# LAMTOR5: a nanobody on the helix-and-strand face

LAMTOR5 is a small subunit of Ragulator, the complex that helps recruit mTORC1 to the lysosome. The site considered here poses a mixed chemical problem. Its middle is greasy and fairly flat, made of one face of a helix and the strand beside it, while its rim carries acidic and polar groups. A binder has to cover the first without leaving the second unanswered.

Structures and outcomes alike are computed: the effect of each sequence change is inferred from how favorably a structure prediction model rates the resulting interface, not from a measurement. Whether any of these designs really binds is unknown.

Target, LAMTOR5: MEGALEQHLEDTMKNPSVVGVLCTDSQGLNLGCRGTLSDEHAGVISILAQQAAKLTSDPTDIPVVCLESDHGNIMIKKHDGITVAVHKLAS

Starting nanobody: QVQLQESGGGLVQPGGSLRLSCAASGDINENDLMGWYRQAPGHQRELVAVKYGNTYGAYTESVKGRFTISRDNARKMVYLQMNSLKPEDTAVYYCNAILLEKIGGRYYSEEYWGQGTQVTVSS

Here is the predicted structure of the unmutated complex.
């Protein structure tokens, strides 16, 4: 289990535009991270995913939260109780 | 404890602009979440925009490109610049803050709300 998650994090980081990745559960527990995203981000990422899920009435519409900045975006998606955040640089 | 006070609402014509302000008092940290929600009569309160620190913002799809959230941590202020306003933007706008605390490896949140400011977009 932990080895499969570590491989997923490694694979995600292979995309040259990706500079950080974080996985968290619904309570903000850091399940694994790489690069620019760390334990300190787990709380806010989990809360944002939780708030986004409240805004859809269609259970098949899985929301993606995009935290936008001049220096890049953090894309946050929740699936099956796992929240994944990916930090991509602006091109 | 945190107290939030909105200002800047009013009546504006379609296509117009408004800038909402929210003054925070109390123990707001620069990395807490601050944002704006709105509620039209007969509707549930909906997220409009959220600001994480001074760097990252997110918006509901219907306002992207028209609204901009910004934050001044020195003054404990958060702003919503609303451009190209439409009648469907008519609502009471609420400032929101979510404070995060980490206890035993888990995060807990507490939400704070302002009293609301009315925005009316009408001819």
């Amino acid at each position: 289990m932990e080895g499969a998650l570590e491989q997923h994090l490694e694979d995600t980081m292979k995309n040259p535009s990706v500079v950080g990745v974080l996985c968290t559960d619904s309570q903000g527990l850091n399940l694994g991270c790489r690069g620019t995203l760390s334990d300190e981000h787990a709380g806010v990422i989990s809360i944002l995913a939780q708030q986004a899920a409240k805004l859809t009435s269609d259970p098949t519409d899985i929301p993606v939260v995009c935290l936008e900045s001049d220096h890049g975006n953090i894309m946050i998606k929740k699936h099956d109780g796992i929240t994944v955040a990916v930090h991509k640089l602006a091109s | 404890q945190v107290q939030l006070q909105e200002s800047g609402g009013g009546l504006v014509q379609p296509g117009g602009s408004l800038r909402l302000s929210c003054a925070a008092s109390g123990d707001i940290n620069e990395n807490d979440l601050m944002g704006w929600y709105r509620q039209a009569p007969g509707h549930q309160r909906e997220l409009v925009a959220v600001k994480y620190g001074n760097t990252y913002g997110a918006y509901t799809e219907s306002v992207k490109g028209r609204f901009t959230i910004s934050r001044d941590n020195a003054r404990k202020m958060v702003y919503l610049q609303m451009n190209s306003l439409k009648p469907e933007d008519t609502a009471v706008y609420y400032c929101n803050a979510i404070l995060l605390e980490k206890i035993g490896g888990r995060y807990y949140s507490e939400e704070y709300w302002g009293q609301g400011t009315q925005v009316t977009v009408s001819s």

On the target, the helix offers V44, I47, L48, A52 and L55, with D39 and E40 near one end and Q51 among the hydrophobic residues. The strands add V65, L67 and I74, and a loop brings in Q27, G28 and L29. In the starting model, the binder's L33, V50, Y52, I98 and L100 cover the helix, Y56 and A58 reach the strands, and K102 forms a salt bridge with the target's D39. R106 and Y107 hold the Q27 loop. This is the first template, and each design below is compared with the best one so far.

## CDR3 against the helix

The first design makes one change in CDR3, L100→M, and its predicted binding is unchanged. Binder residue L100 sits on G43, V44 and I47 of the target helix, and M100 touches the same three residues. Both side chains are hydrophobic and similar in size, which probably explains the tie. The template stays as it was.

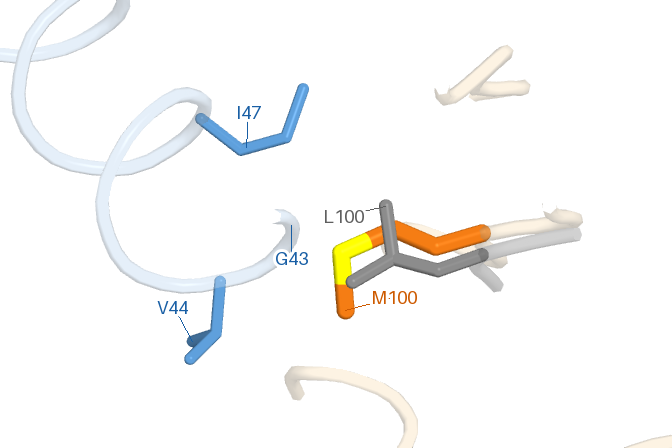
L100→M in CDR3, with the old side chain in gray, the new one in orange and target residues G43, V44 and I47 in blue. Only one of the repeated predictions is pictured each time, with dashes for its possible hydrogen bonds; the text goes by what most predictions agree on, which may be fewer bonds.

Further along the same loop, S109→A leaves computed binding level with the template. S109 only grazes the target's I47, and A109 does the same. Losing a hydroxyl that makes no modelled hydrogen bond to the target would be expected to cost little. The change is not carried forward.

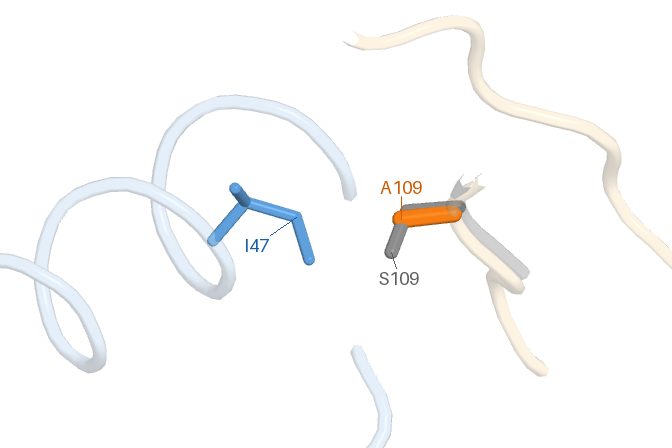
S109→A in CDR3, beside target residue I47.

## The CDR2 edge and the Q27 loop

G57→R/Y107→F pairs a CDR2 change with a CDR3 change, and the design is expected to bind about as well as the template. At position 57 the backbone hydrogen bond with the target's E68 survives, and the new arginine adds contact with E68 and a salt bridge with D70. At position 107 the tyrosine had bonded to the backbone of D39 through its side chain, and to Q27 backbone to backbone. F107 shows neither bond and keeps only its packing on G28 and G43. The gains at one site may offset the losses at the other, though the pair cannot prove it. The template stands.

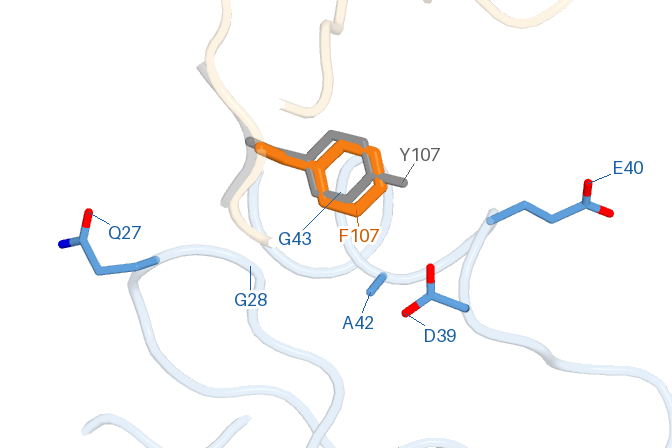
Y107→F in CDR3, near target residues Q27, G28, D39, E40, A42 and G43.

Y52→F/R106→T/Y107→V is a much poorer predicted binder. In the template, Y52 lies on the target's V44, R106 hydrogen-bonds to Q27 and packs against it, and Y107 spans G28, A42 and G43. The model does not place the altered design reliably, so its new contacts can't be read. The changes at 106 and 107 both remove side-chain size and hydrogen-bonding groups beside the Q27 loop, a plausible cause of the drop, but no single change can be blamed. None is kept.

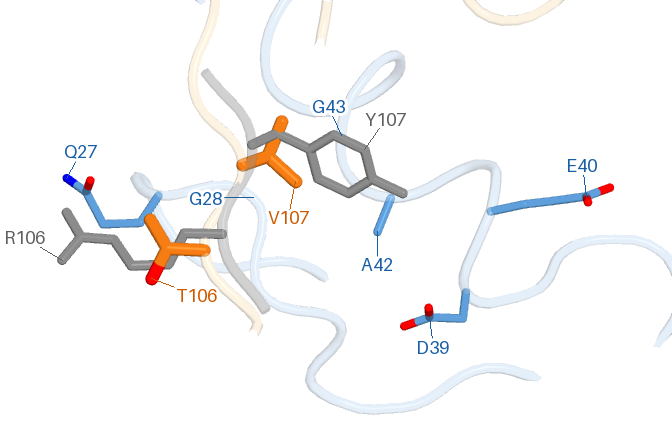
Y107→V and R106→T in CDR3, near target residues Q27, G28, D39, E40, A42 and G43.

## Y56 and the strand pocket

Y56→L/R106→N also lowers computed binding by a large margin. Y56, in CDR2, packs on the target's L67, S69 and I74 and hydrogen-bonds to H87, while R106 holds Q27. Again the modelled placement is too uncertain to show what the new residues touch. Leucine lacks both the aromatic ring and the hydroxyl of tyrosine, and asparagine is shorter than arginine and uncharged, so either change could contribute. The template is kept.

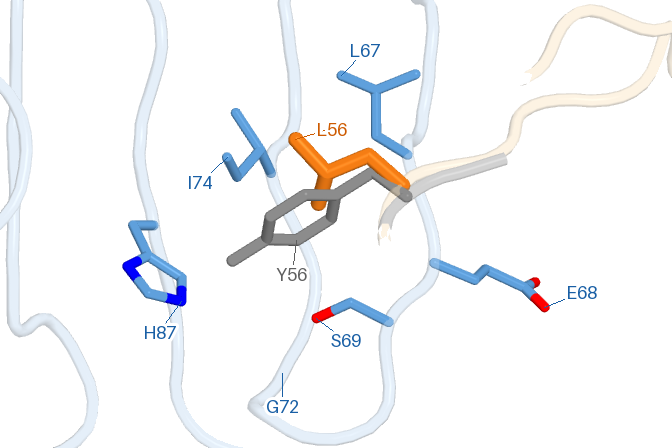
Y56→L in CDR2, from the design that also changes R106, near target residues L67, E68, S69, G72, I74 and H87.

Y56→L on its own separates the two. Predicted binding is reduced, plainly but less severely than for the pair. With R106 intact, the loss belongs to position 56, and the likely reason is the missing ring and hydroxyl over L67, I74 and H87. The deeper fall of the pair suggests that R106→N adds harm of its own. This pose is uncertain too, so the contacts of L56 remain unknown, and Y56 stays in the template.

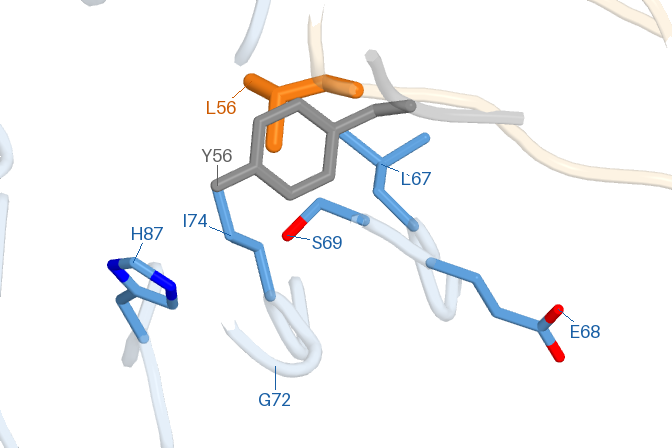
Y56→L in CDR2 as a single change, near target residues L67, E68, S69, G72, I74 and H87.

## Aromatic rings across the site

V50→W/Y56→W/Y107→W puts three tryptophans into the interface, and the design is a better predicted binder. V50 had touched only L48 on the target; W50 spreads over L48, Q51, A52 and V65. W56 gives up tyrosine's hydrogen bond to H87 but covers L67, E68, S69, G72, N73, I74 and H87. W107 packs on G28, E40 and G43, without the earlier bonds to Q27 and D39. Broad aromatic surfaces probably suit this shallow, mostly hydrophobic ground, although the three changes were not tested apart. All three enter the template.

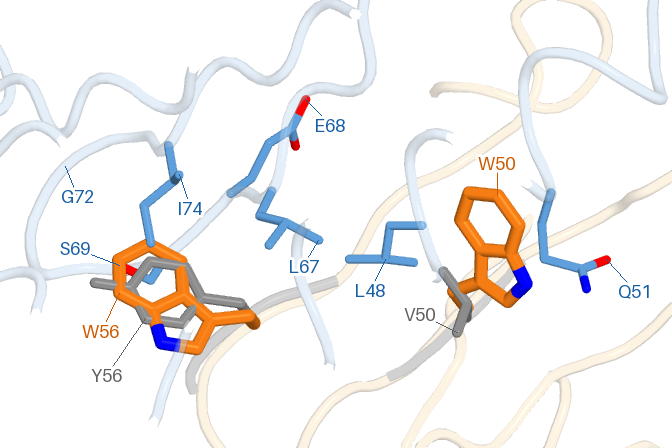
Y56→W and V50→W in CDR2, over target residues L48, Q51, L67, E68, S69, G72 and I74.

## L33 and Y52 above the helix

L33→Y/Y52→H joins a CDR1 change to a CDR2 change and is expected to be a far weaker binder. In the template, L33 packs on the target's L48 and Y52 on V44. Both replacements bring more polar character to a hydrophobic stretch of helix, which may be the trouble. The pose is not trustworthy enough to show where Y33 and H52 go, and the pair does not reveal which one matters more. L33 and Y52 both remain.

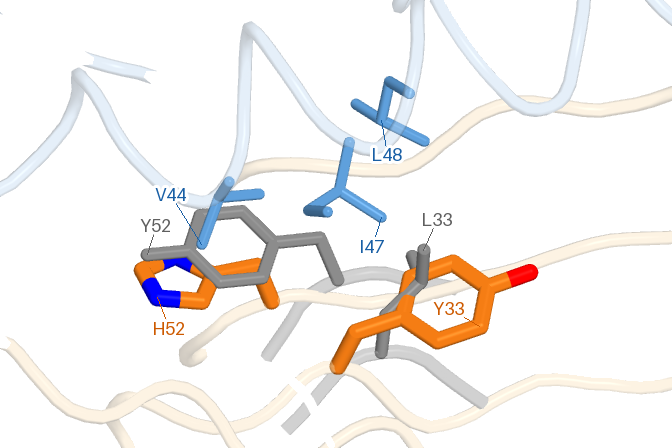
Y52→H in CDR2 and L33→Y in CDR1, near target residues V44, I47 and L48.

## The CDR3 rim and the residues behind the interface

With G105→R, computed binding goes up. G105 has no lasting contact with the target, whereas R105 lies against L29 in the loop next to Q27. The carbon chain of arginine can cover a leucine even though its tip is charged, so the gain plausibly comes from using a spot that was empty. R105 joins the template.

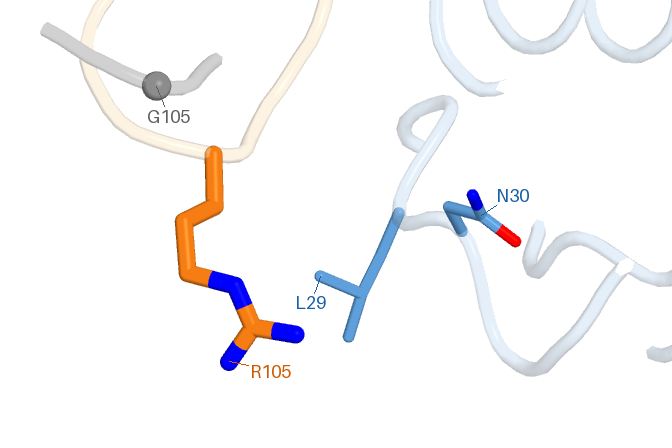
G105→R in CDR3, near target residues L29 and N30.

M34→L, in CDR1, makes no real difference to predicted binding. Neither M34 nor L34 has a steady contact with the target, and one hydrophobic side chain replaces another of similar size. M34 is retained.

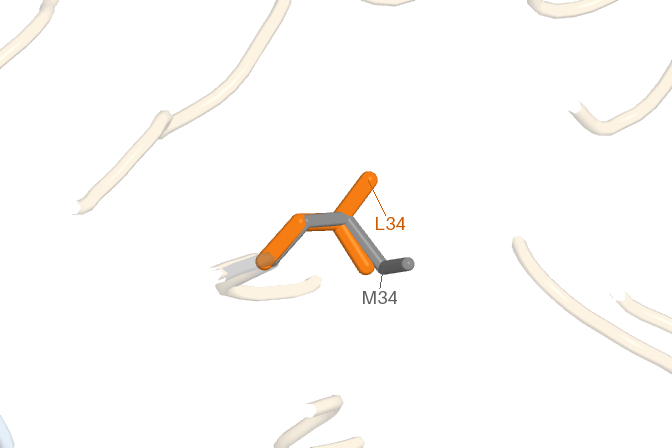
M34→L in CDR1, with no target residue close enough to be drawn.

Back in CDR2, Y52→V gives a stronger predicted binder. Y52 and V52 both pack on the target's V44, so the direct contact hardly changes, although L100 now also reaches G43. A small aliphatic side chain may simply suit V44 better than a larger ring with a hydroxyl. V52 is carried forward.

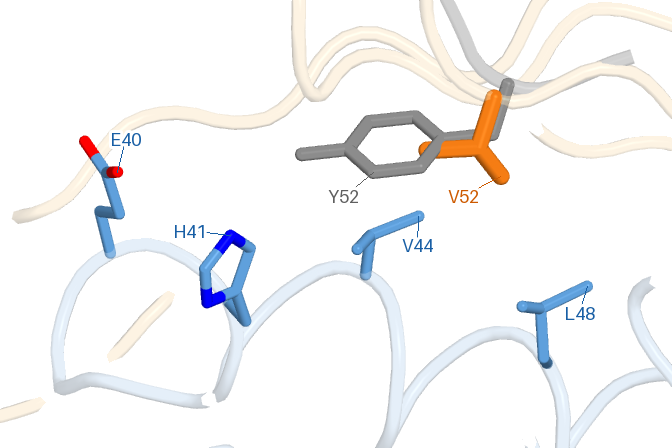
Y52→V in CDR2, near target residues E40, H41, V44 and L48.

E110→D, late in CDR3, leaves predicted binding where it was. Neither acid touches the target steadily, and the charge is preserved. The model does lose a salt bridge between the binder's K64 and the target's E68, apparently at no net cost. E110 stays.

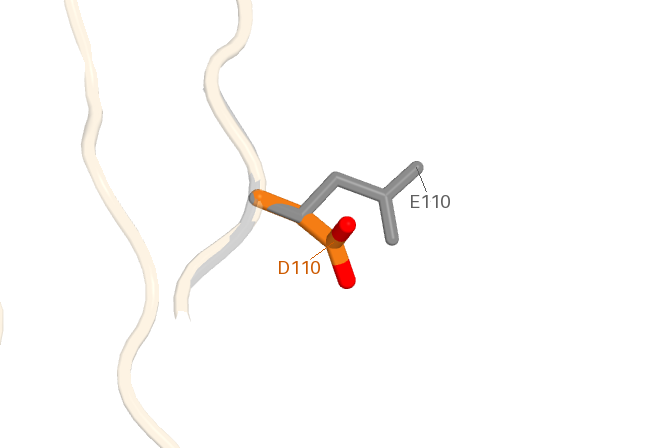
E110→D in CDR3, with no target residue close enough to be drawn.

## The hydrophobic center

W50→S/I98→A cuts computed binding heavily. W50 covers L48, Q51, A52, L55 and V65 in the template, while S50 merely brushes L48. I98 packs on I47 and Q51, and A98 barely meets Q51. L47 also loses L55, and a new hydrogen bond from E111 to Q51 does not make up for all this. The likely cause is the loss of hydrophobic cover at the middle of the site, with the shares of the two positions unresolved. Both original residues are kept.

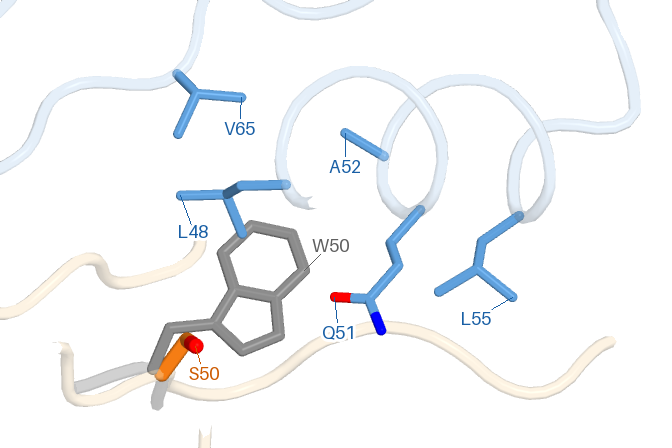
W50→S in CDR2, near target residues L48, Q51, A52, L55 and V65.

L33→G, a single change, makes a much poorer predicted binder. L33 packs on L48, and glycine, with no side chain to offer, has no steady contact there. W50 shifts as well, gaining V44 but losing Q51, A52 and V65. L33 therefore seems to matter both for its own contact and for keeping its large neighbor in place. The template keeps it.

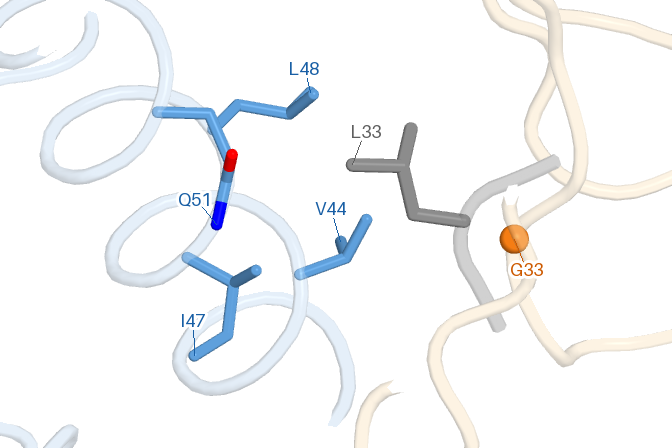
L33→G in CDR1, near target residues V44, I47, L48 and Q51.

A58→V/L100→V/S109→N is also far weaker by prediction. V58 packs on the target's V65 and L67, where A58 only skims the strand, and N109 still meets I47. V100, however, keeps I47 and loses G43 and V44, and the backbone hydrogen bond between W107 and Q27 disappears. The shorter side chain at 100 may leave the helix partly uncovered, but with three changes together this is only a suspicion. None is adopted.

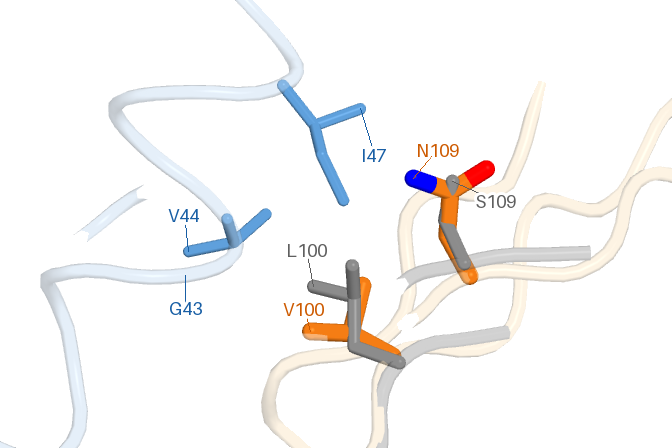
L100→V and S109→N in CDR3, near target residues G43, V44 and I47.

## The acidic end of the helix and the strand edge

N31→L/G57→A is a better predicted binder. N31, in CDR1, had hydrogen-bonded through its side chain to the backbone of the target's E40; L31 instead packs on E40 and H41. A57 keeps the backbone bond with E68. A salt bridge from R106 to D25 is lost. The clearest new contact is the hydrophobic one at position 31, which may account for the gain, though alanine's share is untested. Both changes enter the template.

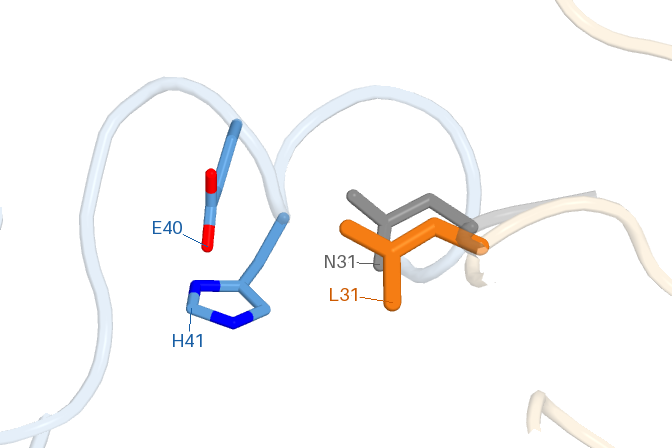
N31→L in CDR1, near target residues E40 and H41.

A58→Y/R106→P brings predicted binding down sharply. Y58 packs on V65, where A58 lightly touches V65, C66 and L67. P106 still rests on Q27 but cannot make the side-chain hydrogen bond that arginine does, and W107 loses its backbone bond with Q27 and its packing on A42. A weakened hold on the Q27 loop is the likeliest reading, but a bulky residue at 58 could also be at fault. Neither change is kept.

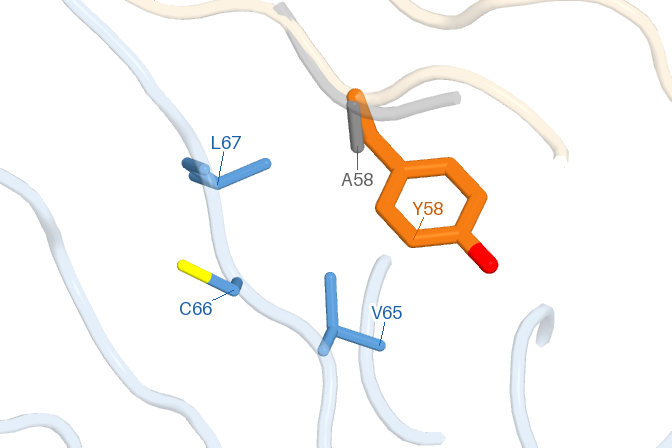
A58→Y in CDR2, near target residues V65, C66 and L67.

## The best design

The best design is the template as it now stands, with N31→L, V50→W, Y52→V, Y56→W, G57→A, G105→R and Y107→W. It is predicted to bind far better than the starting nanobody, and its modelled interface is confident.

Best design: QVQLQESGGGLVQPGGSLRLSCAASGDINELDLMGWYRQAPGHQRELVAWKVGNTWAAYTESVKGRFTISRDNARKMVYLQMNSLKPEDTAVYYCNAILLEKIGRRWYSEEYWGQGTQVTVSS

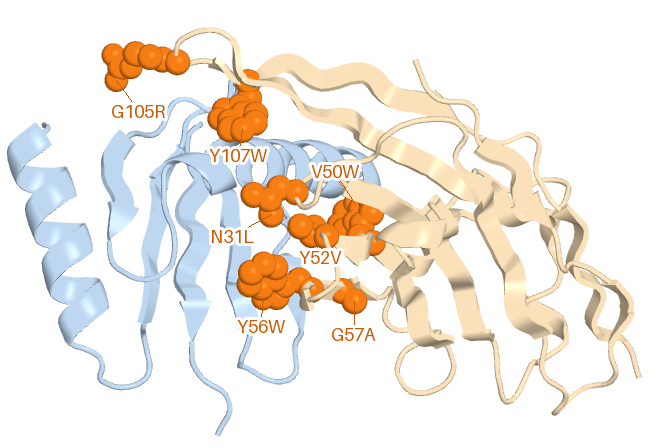
The whole complex, with LAMTOR5 in pale blue, the nanobody in pale orange and the side chains that differ from the start as orange spheres.

## What this site wants from a binder

The predictions favor a hydrophobic center. Position 33 needs leucine: glycine alone is very costly, and tyrosine fails in a pair. Position 50 appears to want a broad ring over L48, A52, L55 and V65, backed by I98 on I47. Position 100 accepts leucine or methionine, with valine doubtful. At 52, valine over V44 is favored over tyrosine.

Toward the strands, position 56 wants an aromatic residue. Leucine there is unfavorable, and tryptophan belongs to a successful trio. At 57 the backbone bond with E68 persists with glycine, arginine or alanine. Small A58 is the safer choice, since valine and tyrosine appear only in failed combinations.

At the rim, the model favors R105 over L29 and R106 on Q27; every replacement of R106 sits in a much weaker design, though never alone. Position 107 suits a large aromatic residue, and valine is suspect. K102 keeps its salt bridge with D39 throughout the best design, but was never varied. L31 over E40 and H41 looks helpful, with its credit shared with A57. What to avoid, above all, is shrinking the central hydrophobic side chains or loosening the grip on the Q27 loop.